Side chains at the interface of a minibinder and an ArsR-type protein

The starting design is a 63-residue minibinder, two helices joined by a loop, that lies against a bacterial HTH arsR-type domain-containing protein.

Target: MDKELAIESFAAFAQDSRLAIFRLLVREEPNGLPVGEISRRLGILPSTLSGHLGVLKRARLLKSTRHQREIHYCANLEAMNDLIGFMLEDCCNGQLENCSEMLSLLKSA

Starting design: MKEDELDKLMAKGFKAIIEILEDILEIMKERGGASTKEIKKFQKLIDFFEKKGEKIIKKLEDS

Nothing here has been tested at the bench: all structures and effects on binding are computed.

The binder's first helix lays Leu9, Ala16, Ile17, Ile20 and Ile24 along a hydrophobic surface that includes the target's Phe10, Phe13, Leu19, Val26 and Met87. Binder Glu19 and Asp23 form salt bridges with target Arg23, and Asp23 also reaches Arg27. The second helix covers the target's Leu88, Cys92 and Met102.

How does I27T/F48L, with one substitution in each helix, compare with the start?

Result: It is predicted to be neutral, and the start remains the running best. Binder Ile27 rests on target Val26, Arg27 and Leu106, whereas threonine only grazes Arg27. Leucine at 48 keeps target Leu88 but gives up Cys92. Together, these smaller side chains shed contacts at no evident cost.

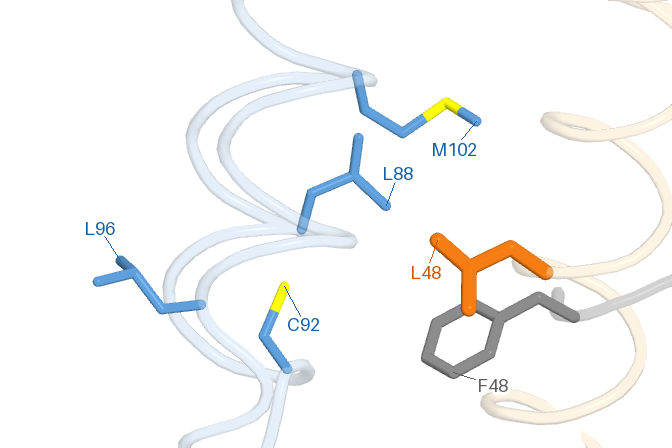
F48L is shown with the old side chain in gray, the new one in orange, and target Leu88, Cys92, Leu96 and Met102 in blue. Only one of the repeated predictions is pictured each time, with dashes for its possible hydrogen bonds; a bond that most other predictions lack is treated as absent in the text.

What comes of M10E/K41G/F49L?

Result: The mutant outperforms the start in silico and becomes the running best. Binder Glu10 lies on target Phe10 as methionine did, and Gly41 brushes target Asn98. Leucine at 49 keeps target Met87 and Leu88 but leaves Ile84, which binder Leu21 now meets. Removing the ring may let the helices settle differently, though no substitution can be credited alone.

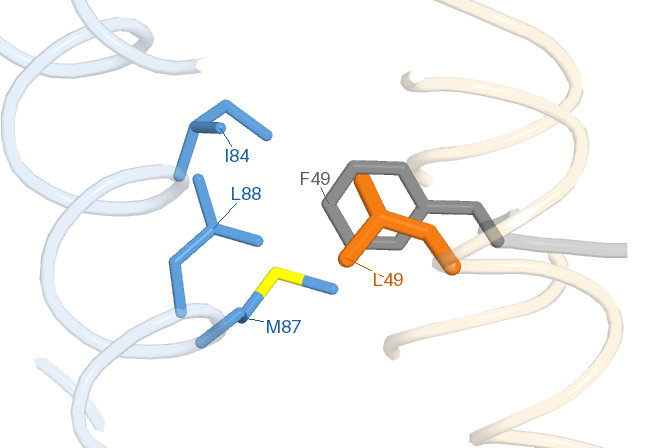
F49L is shown with target Ile84, Met87 and Leu88.

How does A34H, in the loop, fare?

Result: Predicted affinity is lower than for the running best. Binder Ala34 sits against target Met102, while histidine finds no lasting partner. Binder Met28 also loses Met102, and Ile24 loses target Leu103 and Leu106. A small residue probably lets this end of the binder lie close.

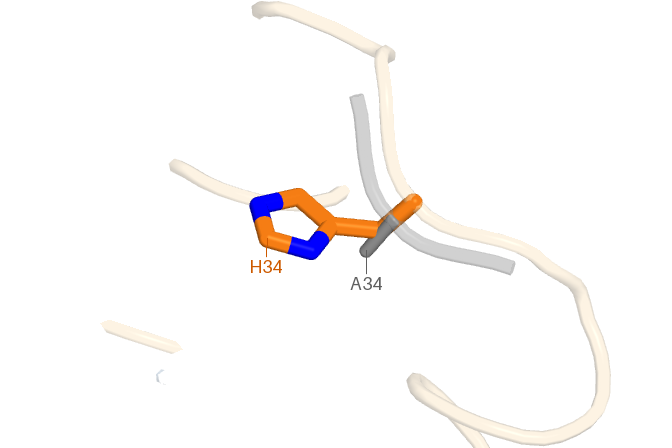
A34H is shown with the old binder laid onto the new pose and no target residue near enough to draw.

What does F48I do in the second helix?

Result: It brings a large predicted gain and is carried forward. The phenylalanine lies on target Leu88 and Cys91, whereas isoleucine meets Cys92 and Gln95, and binder Lys44 now reaches Gln95 too. Leucine gave no such gain, albeit in a different background and paired with I27T, so isoleucine's branching near the backbone may matter more than its smaller size.

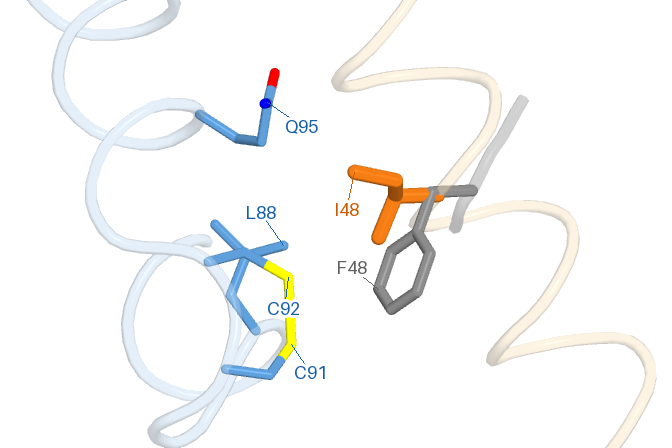
F48I is shown among target Leu88, Cys91, Cys92 and Gln95.

What is the effect of L9Y/D23E/G41H?

Result: The combination is predicted to be strongly deleterious. Binder Leu9 nestles against target Phe10 and Ala11, which the bulkier tyrosine only skims. Glutamate at 23 preserves the salt bridges to target Arg23 and Arg27, but histidine at 41 loses the backbone hydrogen bond that glycine now makes to target Asn98. Binder Lys44 and Leu45 also part from target Gln95, so the damage could arise in either helix.

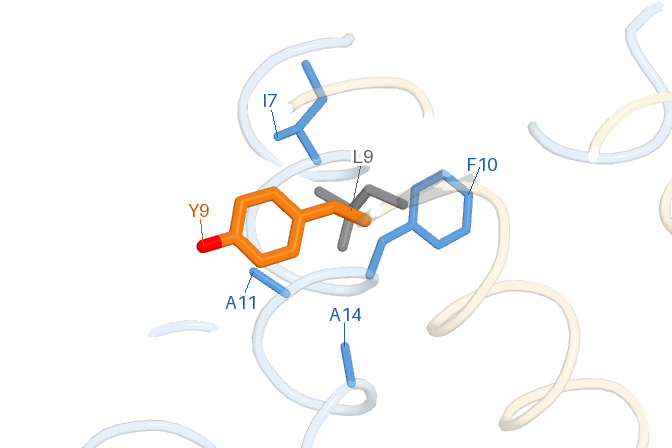
L9Y is shown beside target Ile7, Phe10, Ala11 and Ala14.

What happens with I24Q/M28D/K52L?

Result: There is a large predicted loss, and the mutant cannot be placed reliably on the target. In the running best, Ile24 meets target Val26 and Leu106, Met28 meets target Met102, Leu105 and Leu106, and Lys52 lies on target Leu88. Putting an amide and a charge against a hydrophobic patch is a plausible cause, though there is no dependable pose to confirm it.

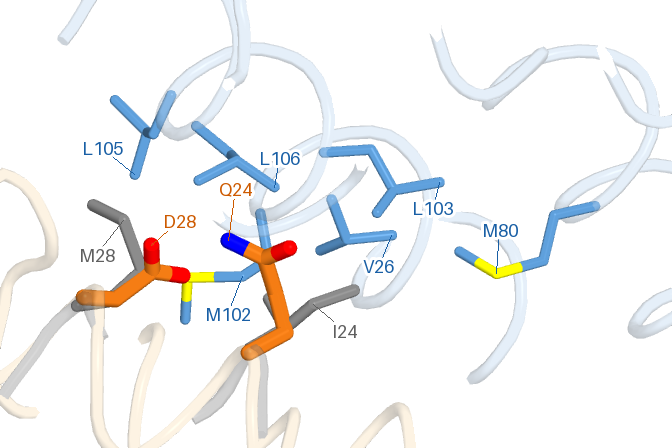
I24Q/M28D is laid onto the earlier design's pose, with target Val26, Met80, Met102, Leu103, Leu105 and Leu106.

How does L9M, early in the first helix, compare?

Result: It underperforms the running best in silico. Methionine keeps target Ala11 but loses Phe10, and farther along, binder Asp23 loses its salt bridge to target Arg27. Hydrophobicity alone seems insufficient here, with leucine's branched shape fitting better than a flexible chain.

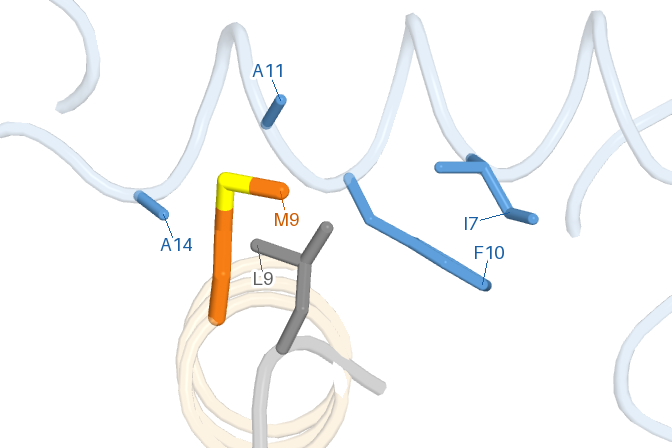
L9M is shown with target Ile7, Phe10, Ala11 and Ala14.

What about L9A/I20L/L49V?

Result: Predicted affinity is much lower. Binder Ala9 scarcely reaches target Phe10 and Ala11. Leucine at 20 keeps target Phe13, Leu19, Phe22 and Met80 and adds Arg23, while valine at 49 retains target Met87 and Leu88. Thinner packing at position 9 is a likely contributor, but the other substitutions may share the blame.

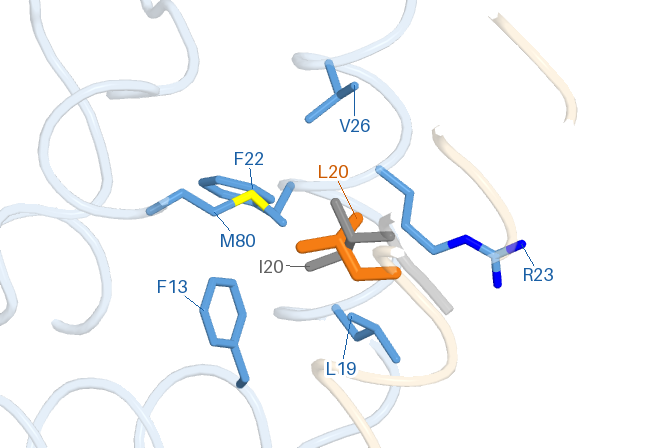
I20L is shown among target Phe13, Leu19, Phe22, Arg23, Val26 and Met80.

What follows from K44R in the second helix?

Result: It is predicted to be tolerated, with no gain, so Lys44 stays. Either side chain lies against target Gln95, suggesting that these long, positively charged residues do the same job.

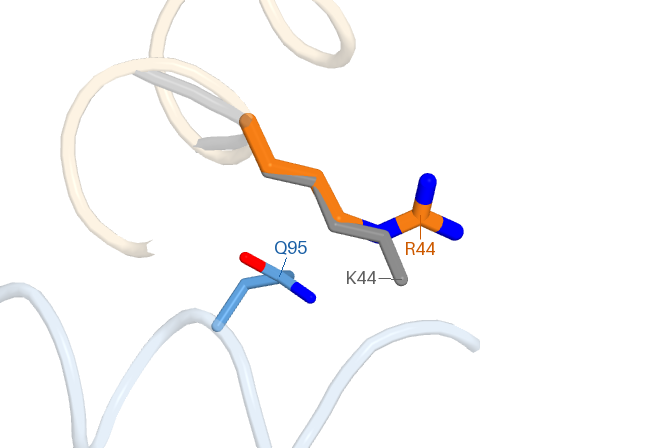
K44R is shown next to target Gln95.

How does the design respond to E19A, midway along the first helix?

Result: The substitution is predicted to be damaging. Binder Glu19 forms a salt bridge with target Arg23, which the short, uncharged alanine hardly reaches. On the other helix, binder Lys44, Leu45 and Ile48 all lose target Gln95, so the charge pair may help position the whole binder.

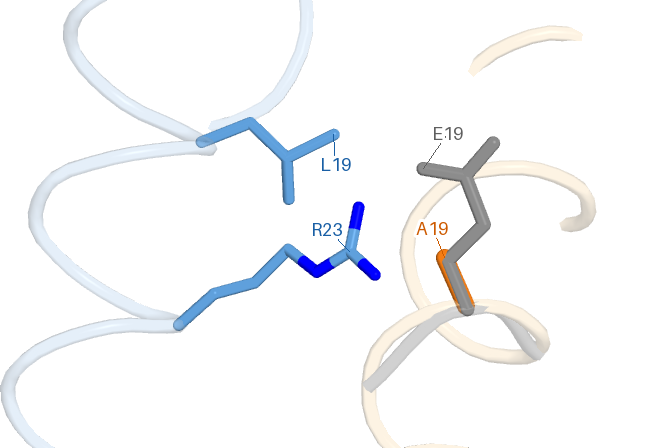
E19A is shown with target Leu19 and Arg23.

What does L9W/F42Y/L49R do?

Result: This mutant underperforms by a wide margin in silico, and no trustworthy bound arrangement emerges. In the running best, Leu9 meets target Phe10 and Ala11, Phe42 meets target Cys99 and Met102, and Leu49 meets target Met87 and Leu88. Extra bulk, a hydroxyl or a buried charge could each upset these nonpolar sites, and their effects cannot be separated.

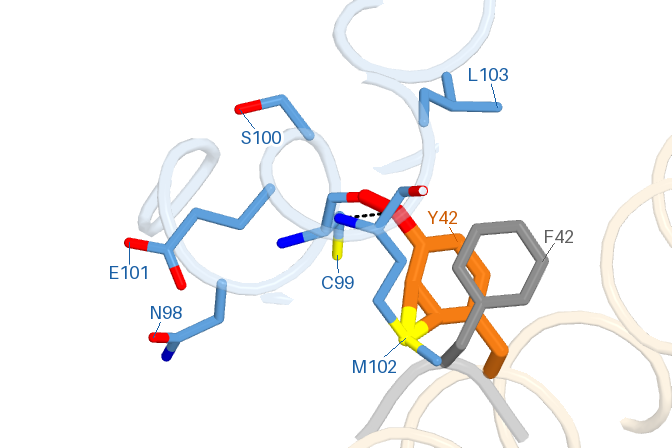
F42Y is shown beside the target stretch from Asn98 to Leu103.

How does the loop substitution G33K turn out?

Result: Predicted affinity is essentially unchanged, and Gly33 is kept. Glycine grazes target Leu105, and lysine adds only a glancing touch on Ala109. This position appears to lie at the rim, with room for a long side chain.

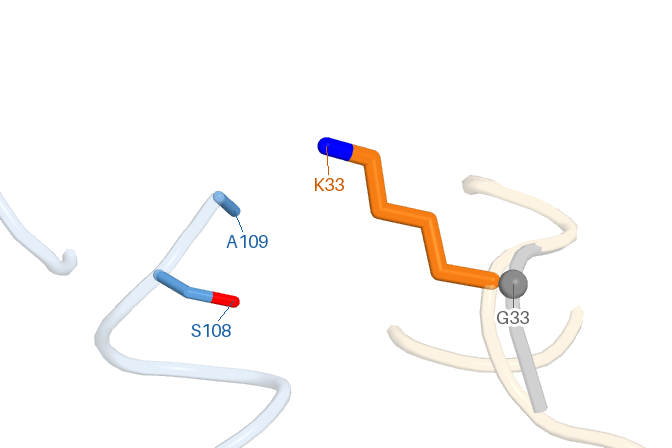
G33K is shown near target Ser108 and Ala109.

What comes of E10R/F14Y, both in the first helix?

Result: The pair gives a predicted loss. Binder Arg10 stays on target Phe10 and adds a salt bridge to Asp90, while tyrosine at 14 keeps the phenylalanine's contact with target Met87. However, binder Ile24 and Met28 lose target Leu106, and Met28 also loses target Met102. The new charge pair may come at the price of packing farther along the helix.

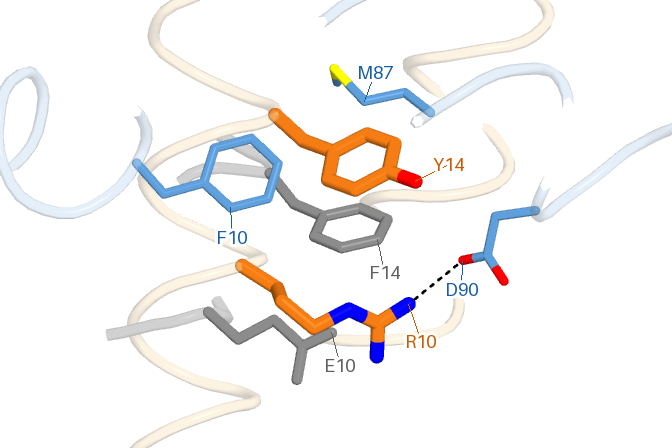
E10R/F14Y is shown with target Phe10, Met87 and Asp90.

How does L6I/K12I, near the binder's N-terminus, fare?

Result: It is predicted to be beneficial and becomes the running best. The partners stay the same, with binder position 6 on target Ile7 and position 12 on target Ala14. Elsewhere, binder Ile17 gains target Met80 and Leu9 loses target Phe10. Isoleucine may suit the nonpolar Ala14 better than lysine does, but the contacts do not reveal which substitution helps.

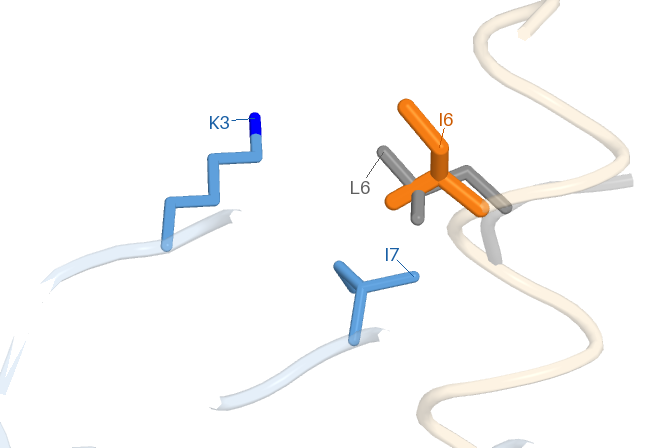
L6I is shown beside target Lys3 and Ile7.

What happens when E10M restores the starting residue?

Result: The reversal is predicted to be neutral, so Glu10 remains. Methionine keeps target Phe10 and adds Phe86, while binder Ile17 slips off target Met80. This hints that the earlier gain from M10E/K41G/F49L owes more to the other two substitutions, although the background has since changed.

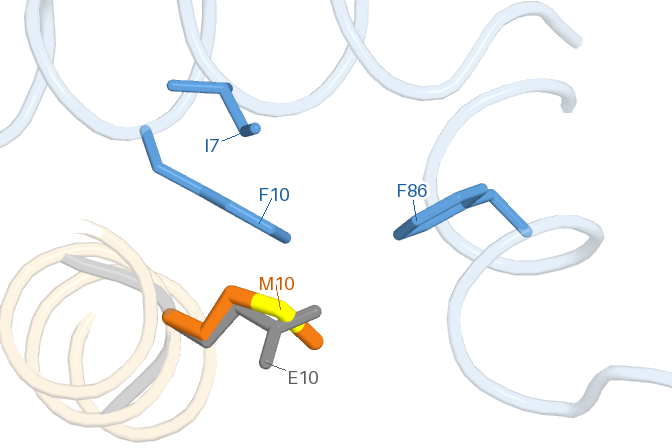
E10M is shown with target Ile7, Phe10 and Phe86.

What is the effect of R31K/I48Y?

Result: It is predicted to be severely damaging. Binder Arg31 lightly touches target Glu29, Leu106 and Ala109, whereas lysine has no stable partner. Tyrosine at 48 trades target Cys92 and Gln95 for Leu88 and Cys91, the same partners phenylalanine had. The ring plausibly undoes the benefit of F48I, though R31K may contribute.

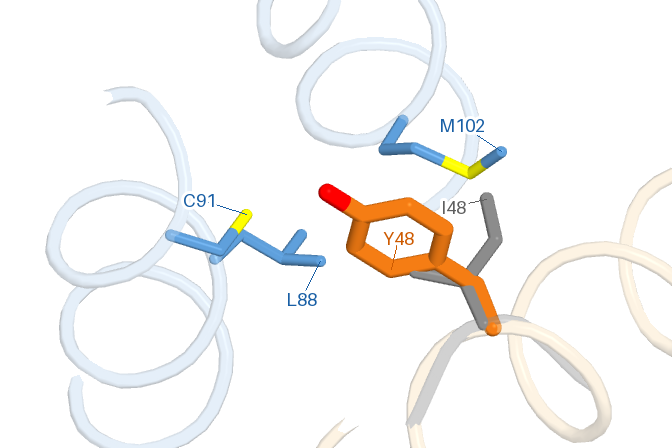
I48Y is shown with the old binder laid onto the new pose, alongside target Leu88, Cys91 and Met102.

The best design overall carries L6I/M10E/K12I/K41G/F48I/F49L. It far outperforms the start in silico, and its interface is predicted with confidence.

Final design: MKEDEIDKLEAIGFKAIIEILEDILEIMKERGGASTKEIKGFQKLIDILEKKGEKIIKKLEDS

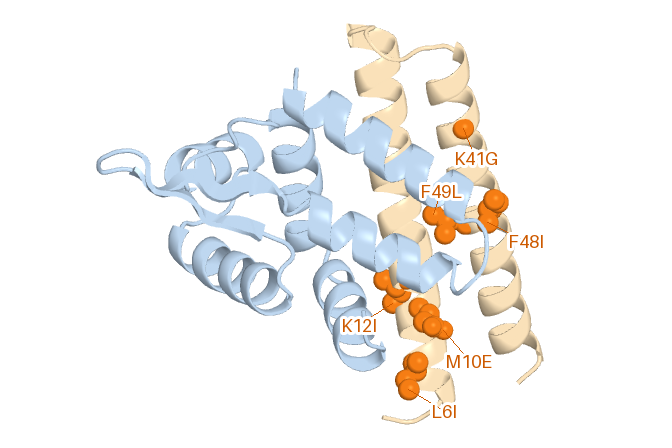
The final complex is shown with the target in pale blue, the binder in pale orange, and side chains that differ from the start as orange spheres.

What does this target want from a binder?

The predictions favor a hydrophobic face on the first helix, bordered by acidic residues. Leucine is preferred at binder position 9: methionine does worse, as do combinations containing alanine, tyrosine or tryptophan. Ile6 and Ile12 are favored as a pair. Binder Phe14, Ala16, Ile17 and Ile20 line the modelled interface, though none is varied alone. Beside them, Glu19 is worth keeping opposite target Arg23, and Asp23 complements target Arg23 and Arg27.

Around target Met102 and Leu106, the predictions favor nonpolar binder residues, namely Ile24, Met28 and a small Ala34. On the second helix, the clearest preference is for isoleucine over an aromatic ring at 48, facing target Cys92 and Gln95, with binder Phe42, Leu45 and Leu49 completing the surface. The binder has some latitude for glutamate or methionine at 10, glycine or lysine at 33, and lysine or arginine at 44.

The predictions argue against bulk at 34, against removing the acid at 19 and, more tentatively, against polar or charged residues at 24, 28 and 49. They also favor judging any new contact by what happens to the packing along the rest of the interface.